A binder for this site on a bacterial DUF6794 domain-containing protein has to satisfy oily and charged groups at once. Leucine, valine and tyrosine side chains lie among acids and bases, spread over helices and loops, and covering the former risks cutting the latter off from water.

The target sequence: MVDWNYPRTVDQAVERLISDLSLKDRVYVANLAREDLYLIHISLRSHIGQELGLWSGNKDLIESCRVMSGSPELRADQCPAVILEALWKKLRETHTLREVENKGFRQCGQ

The starting design, an 80-residue minibinder with three helices: QEESEEEEAIEEALRELIRLRRELRRMARSGEKDPERRARLLERFREALDFLIDIVENEGGSEEEVLKFFAEIDEADEEQ

In silico complex, binder last:
Amino acid sequence: MVDWNYPRTVDQAVERLISDLSLKDRVYVANLAREDLYLIHISLRSHIGQELGLWSGNKDLIESCRVMSGSPELRADQCPAVILEALWKKLRETHTLREVENKGFRQCGQ
Amino acid sequence: QEESEEEEAIEEALRELIRLRRELRRMARSGEKDPERRARLLERFREALDFLIDIVENEGGSEEEVLKFFAEIDEADEEQ
Repeated sequence: MVDWNYPRTVDQAVERLISDLSLKDRVYVANLAREDLYLIHISLRSHIGQELGLWSGNKDLIESCRVMSGSPELRADQCPAVILEALWKKLRETHTLREVENKGFRQCGQ
Repeated sequence: QEESEEEEAIEEALRELIRLRRELRRMARSGEKDPERRARLLERFREALDFLIDIVENEGGSEEEVLKFFAEIDEADEEQ
């Protein structure tokens, strides 16, 4: 197990997690409301920390989480929540709600 | 008609997914706080998803075919 395989950014971590999730899990997560994310945080927190090297000193990923959350003092044990929210947002782009067009807005300032 | 009981099961699962997602969204928009009801709806939603995915995979279907079903669900929701 070498440091070179750990993702170093939240985006890379999200891509890794997506490849690890079953289709059933990806679709389920994508269709959760933000208020329901705590359900997957409870079940995946430990897995995320171990698989992404958060407990093993993956400082690049922790720093990426700090930048994304705007929390420069974010601890490693708080990073799974940041990563899970990013995962959820990514999955919603491909597995849920269609894009709503803004017809009236884009034509003229009516 | 009588040719595809499996096709009718798929359509029933899709209708259930649409109805459940619509209700889950309604609860979120209204601020309704009923965690037991929400948990039951999420469980039913998960069960309908699992059923649909199992059918597609049993027929040799791919992930892309499953995602097509969910795109159809999103389009139906747009009309509401």

All structures and changes in binding described here were computed, and none was checked by experiment.

## Round 1: I18L/F70L/D74R

In the starting binder, I18 had no stable partner, F70 on helix 3 rested against the target's V27, and loop residue D74 grazed its T96. What I18L/F70L/D74R did, basically, was boost predicted binding, and it became the running best.

L70 reached both V27 and L97 as the binder repositioned, R74 brushed the target's R98, and L18 stayed unengaged. Leucine may fit between those aliphatic side chains better than a rigid ring, though no substitution was tested alone.

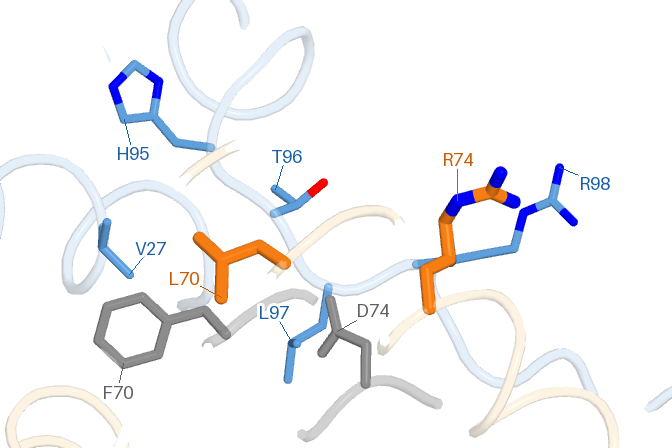
F70L and D74R near the target's V27, L97 and R98, with old side chains gray, new ones orange and target residues blue. The close-ups each come from a single predicted structure, whose polar contacts are dashed; the text follows the consensus of the predictions, so the two can differ.

## Round 2: L70Y

The binder's L70 bridged the target's V27 and L97. The predicted affinity of L70Y, set against the running best, came out far behind.

The binder moved, and tyrosine kept L97 but lost V27. A large ring with a polar tip probably suits this oily spot poorly.

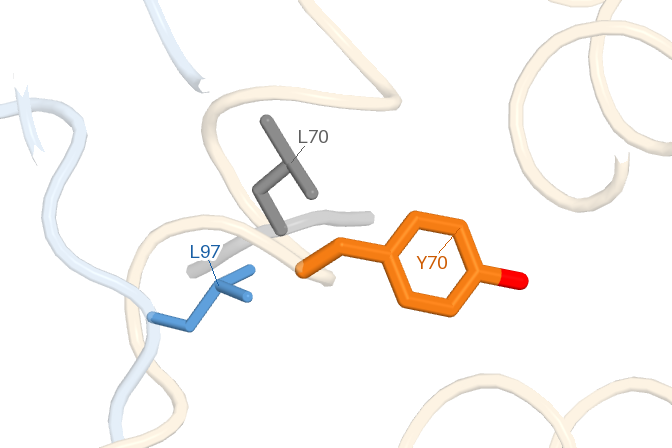
L70Y beside the target's L97, with the old binder laid onto the new pose.

## Round 3: D50W/L67S

D50 on helix 2 lay against the target's K24, and L67 on helix 3 against its H95. The binder with D50W/L67S was expected to bind far less avidly than the running best.

It could not be placed reliably, leaving no contacts to interpret. Tryptophan may have crowded K24, or serine may have left H95 uncovered.

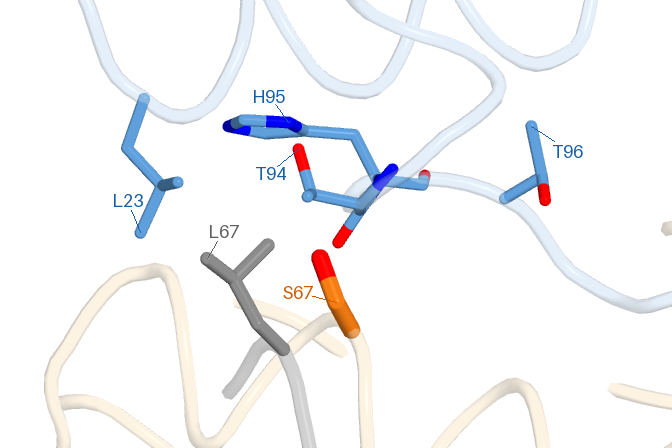
L67S near the target's T94 and H95, with the variant laid onto the earlier pose.

## Round 4: R38W/L42K/F45Y/A71I

On helix 2, R38 formed a salt bridge with the target's D36, L42 skimmed the surface nearby, and F45 leaned on its Y28 and N31. A71 on helix 3 grazed the target's T96. This variant showed a large loss in predicted affinity.

No dependable binding mode emerged. Removing a salt bridge while making two oily positions more polar could explain it, but the causes cannot be separated.

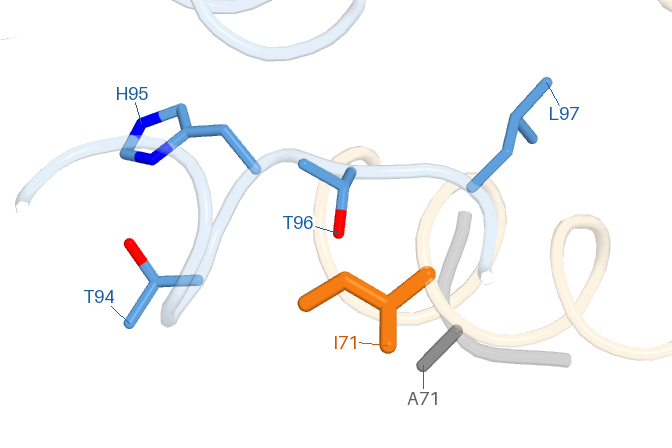
A71I near the target's H95 and T96, with the variant laid onto the earlier pose.

## Round 5: L18W/R21F/R46Y/E78D

On helix 1, L18 was unengaged and R21 brushed the target's N31 and L97. The binder's R46 paired with the target's D25 and lay along its Y28, while E78 sat near the like-charged E101. L18W/R21F/R46Y/E78D was likely a poorer binder than the running best.

W18 covered the target's L97 through E99, F21 met N31 and L97, and D78 disengaged. Y46 made a hydrogen bond to D25 in place of the salt bridge. The added aromatic contact perhaps failed to repay the lost charge pairing.

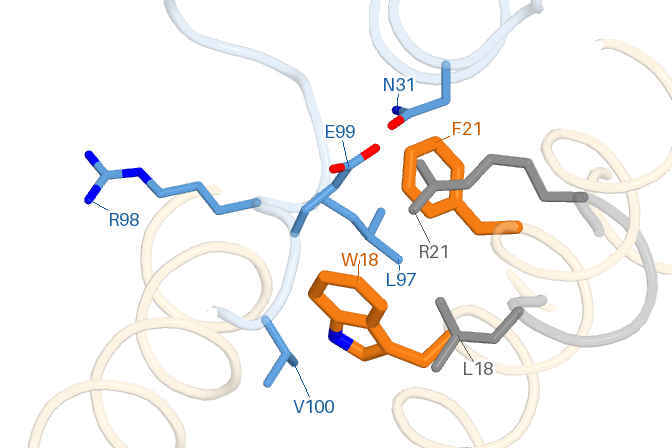
R21F and L18W near the target's N31, L97, R98 and E99.

## Round 6: D54S/E57D/L67I/L70D

The binder's D54 paired with the target's K24, E57 grazed L23, L67 met H95, and L70 bridged V27 and L97. After D54S/E57D/L67I/L70D, the binder was predicted to hold on more loosely.

It changed position, and none of the new residues found a lasting partner. Aspartate is an unlikely match for V27 and L97, although the lost K24 salt bridge may also have mattered.

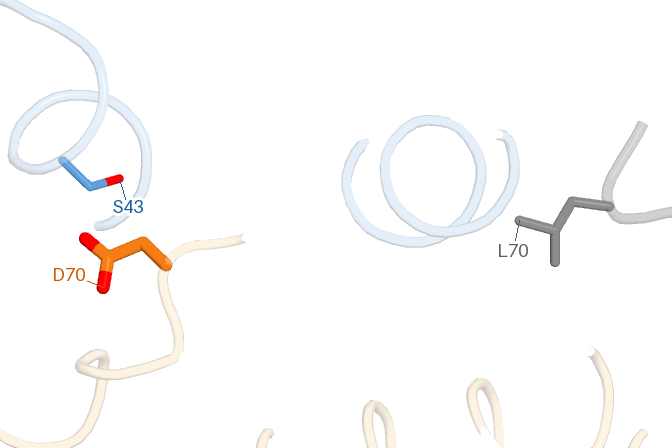
L70D and the target's S43, with the old binder laid onto the new pose.

## Round 7: I73G

I73, in the loop after helix 3, rested on the target's L97. What I73G did was strengthen predicted binding, making it the running best.

Glycine only brushed the target's R98 and V100, but the binder's R21 settled against N31, and D50 took over the K24 salt bridge from D54. Less bulk and a more flexible backbone may have let the two chains nestle together.

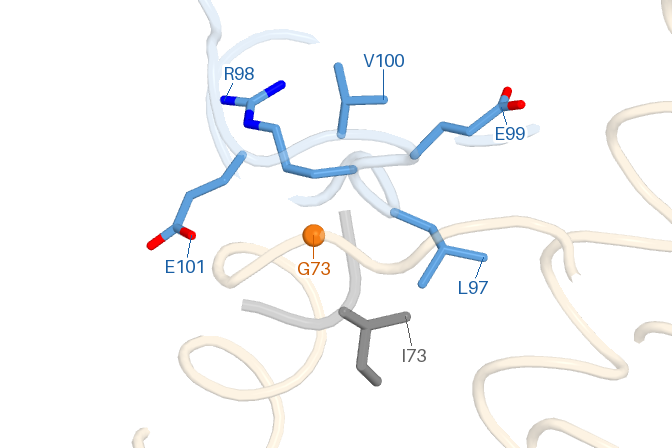
I73G beside the target's loop from L97 to E101.

## Round 8: R21K/L67M

The binder's R21 now hydrogen-bonded to the target's N31 and the backbone of L97, while L67 touched L23 and H95. The computed affinity of R21K/L67M came out about even with the running best, which stayed in place.

K21 kept the N31 bond, and M67 lay against the target's T94 and H95. Both substitutions plausibly preserved enough of the original chemistry.

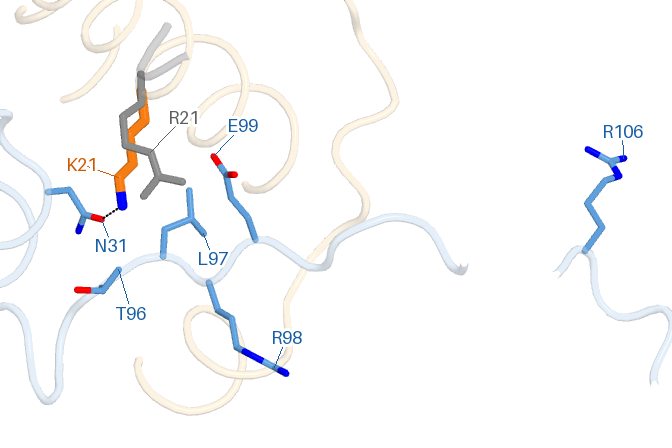
R21K near the target's N31 and L97.

## Round 9: R21M/A71E/A76Y

Beyond R21's bonds to the target's N31 and L97, these binder positions offered little: A71 grazed R98, and loop residue A76 was free. The binder with R21M/A71E/A76Y was predicted to bind much less avidly.

M21 still touched L97 but made neither hydrogen bond, and E71 and Y76 found no partners. Methionine has length but no side-chain donor, a likely contributor given that lysine was tolerated.

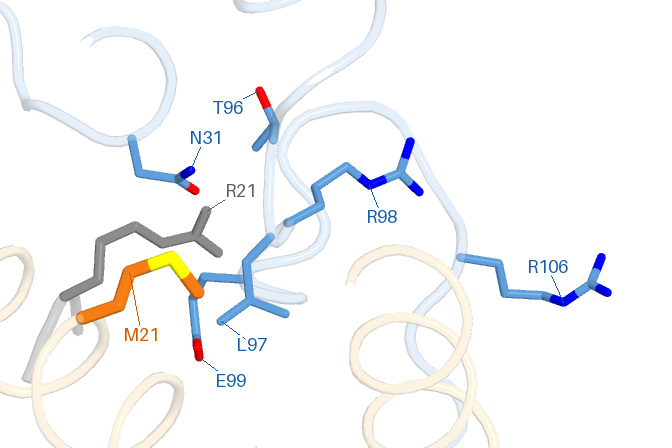
R21M near the target's N31 and L97.

## Round 10: L17A/R38H

L17 on helix 1 only skimmed the target's L97, and the binder's R38 paired with D36. Variant L17A/R38H showed a gain in predicted affinity and was carried forward.

A17 still skimmed L97, and H38 hydrogen-bonded to D36. Elsewhere, the binder's L14 reached R98 and its R15 paired with E101. Trimming position 17 may have helped helix 1 approach the target's loop, though histidine could share the credit.

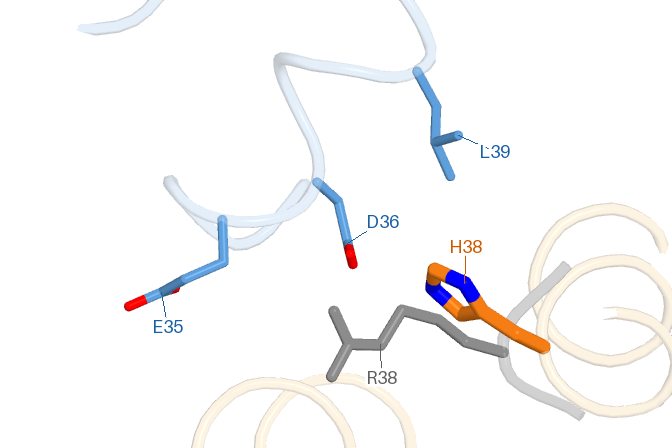
R38H near the target's E35, D36 and L39.

## Round 11: L18Y/R21T/L49F/E75T

By now the binder's L18 lay along the target's loop from L97 to E101, and R21 bonded to N31, the loop backbone and E99. L49 on helix 2 covered the target's V27 and Y28, while E75 was free. L18Y/R21T/L49F/E75T was likely a far poorer binder than the running best.

Its placement was too uncertain to read. Threonine is presumably too short for arginine's bonds, and the new rings may have crowded the interface.

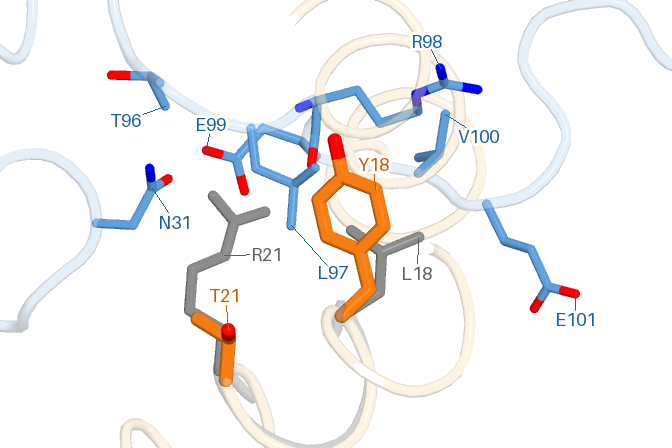
R21T and L18Y near the target's N31 and L97 to E101, with the variant laid onto the earlier pose.

## Round 12: R21K/E75P

The binder's R21 tied the target's N31 to the L97–E99 stretch, and loop residue E75 had no regular partner. After R21K/E75P, the binder likely bound much as before, and the running best stood.

K21 kept hydrogen bonds to N31 and the L97 backbone but dropped those to R98 and E99, while P75 stayed free. A long donor reaching N31 again seemed sufficient.

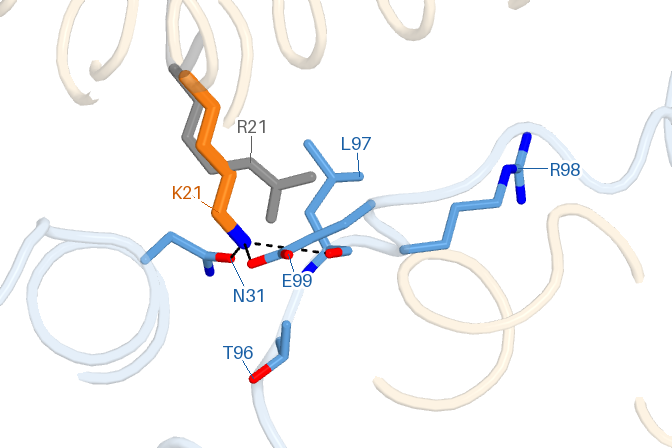
R21K near the target's N31, L97 and E99.

## Round 13: R15K/L24H/L70W

On helix 1, R15 paired with the target's E101 and L24 grazed its D36. The binder's L70 bridged V27 and L97 and made a backbone hydrogen bond with R98. What R15K/L24H/L70W did was sharply reduce predicted binding.

K15 let go of E101, while H24 bonded to D36 and the N31 backbone. W70 touched more of the target, but the binder shifted and the R98 bond disappeared. As with tyrosine, bulk at 70 was a plausible cause.

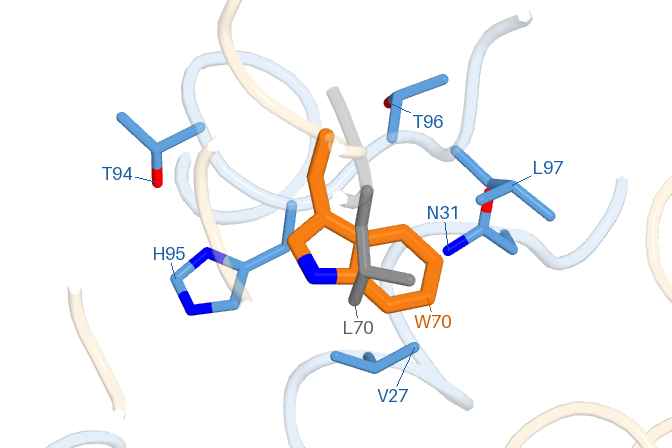
L70W near the target's V27, H95 and L97, with the old binder laid onto the new pose.

## Round 14: R29Q/H38N/L42P/L70I

R29 on helix 1 was free, H38 bonded to the target's D36, L42 touched its L39, and L70 held V27, L97 and R98. This variant's modelled affinity came out roughly level with the running best, which was retained.

In a shifted arrangement, Q29 and N38 had no partners and P42 still met L39. I70 lost V27 but kept L97 and the R98 backbone bond, so a leucine-sized aliphatic residue appeared workable.

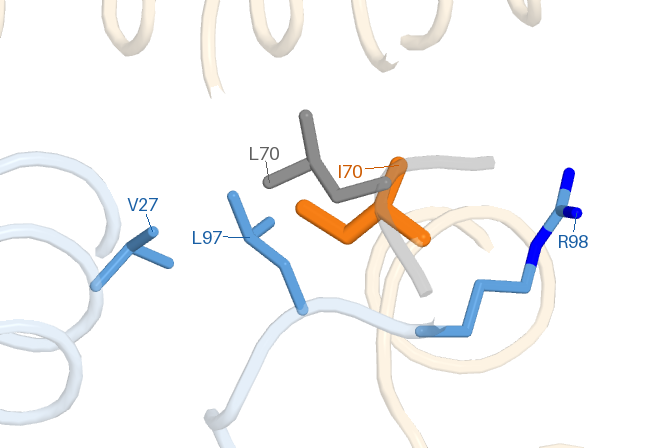
L70I near the target's V27, L97 and R98.

## Round 15: L18E/L42Y/F45W/E57L

The binder's L18 lined the target's loop, L42 touched L39, F45 leaned on Y28 and N31, and E57 grazed L23. With L18E/L42Y/F45W/E57L, it was expected to bind far less avidly.

The binder moved, E18 lost the loop, Y42 and W45 reached the target's L32, and L57 still only grazed L23. An acid at 18 probably fits badly beside oily L97 and acidic E101, though the larger rings may have contributed.

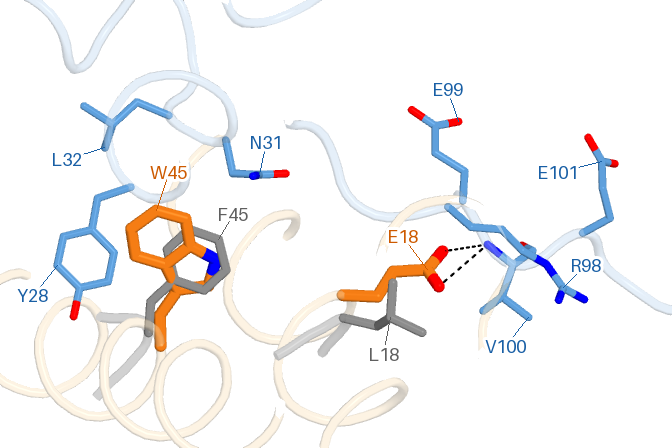
F45W and L18E near the target's Y28, N31, L32 and R98 to E101.

## Round 16: A28L/D50A/L52F/N58A

A28 on helix 1 touched the target's E35. On helix 2, D50 lay against its K24, while L52 and N58 had no target partners. Variant A28L/D50A/L52F/N58A gained predicted affinity and became the running best.

L28 and A50 kept the same neighbors, and F52 and A58 stayed unengaged. Elsewhere, the binder's R22 paired with E99 and L70 reached H95, while R15 released E101. These contacts do not clearly explain the gain.

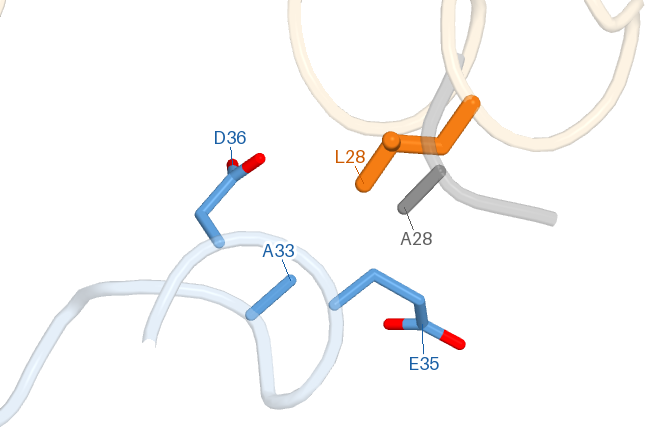
A28L near the target's A33, E35 and D36.

## Round 17: E63P

E63, early in helix 3, rested on the target's L23 and formed a salt bridge with its R26. E63P was likely a poorer binder than the running best.

Proline only brushed L23, and the repositioned binder lost the L67 contact with H95 and backbone bonds to R98. Glutamate's charge and reach probably helped anchor this helix, though proline's rigidity could also matter.

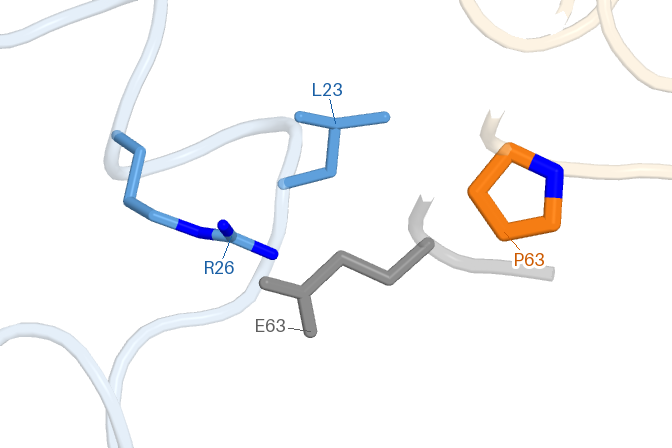
E63P beside the target's L23 and R26.

## Round 18: L28Y/I53Y/E57D/L70I

The binder's L28 touched the target's E35, I53 on helix 2 covered L23, K24 and V27, and E57 grazed L23. L70 met V27, H95 and L97 and bonded to R98. After L28Y/I53Y/E57D/L70I, the binder likely bound much more loosely.

The binder's new Y28 hydrogen-bonded to D36, but Y53 lost V27, D57 disengaged, and I70 lost H95 and the R98 bond. Since isoleucine at 70 had been tolerated earlier, the ring at 53 was a reasonable but unproven suspect.

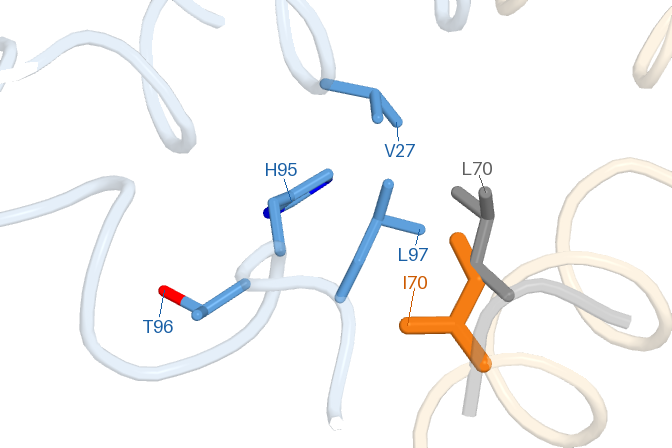
L70I near the target's V27, H95 and L97.

## What the predictions favor

The best design came from round 16 and also carried the substitutions of rounds 1, 7 and 10. It was predicted to bind far better than the starting design, with a confidently modelled interface.

Its sequence: QEESEEEEAIEEALREALRLRRELRRMLRSGEKDPERHARLLERFREALAFFIDIVEAEGGSEEEVLKFLAEGREADEEQ

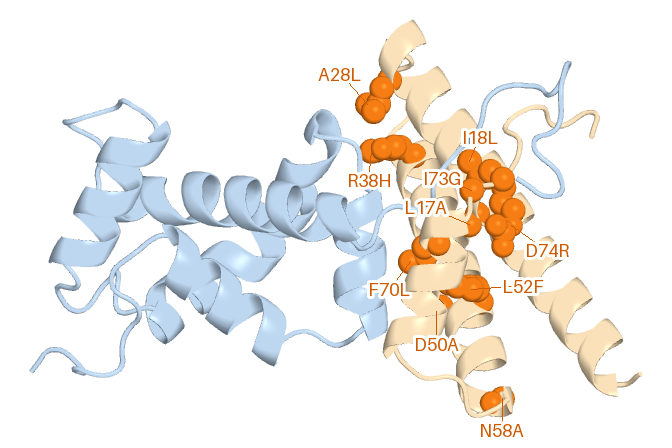
The final complex, with the target pale blue, the binder pale orange and side chains that differ from the start as orange spheres.

The predictions favor a mostly aliphatic center, with the binder's L49, I53, V66 and L70 covering the target's L23, V27 and L97, flanked by F45 on Y28 and L67 on H95. Along the target's loop, they favor leucine at binder position 18, glycine at 73 and backbone hydrogen bonds to R98 and V100.

Position 21 appears to need a long donor, arginine or lysine, that reaches the target's N31. Around the edge, the favored design matches charges: its R46, D54 and E63 pair with the target's D25, K24 and R26, and its R21 and R22 with E99.

The predictions argue most directly against tyrosine at 70 and proline at 63. Less certainly, because other substitutions came along, they discourage tryptophan or aspartate at 70, an acid at 18, short or nonpolar residues at 21, and large rings in place of the central aliphatic side chains.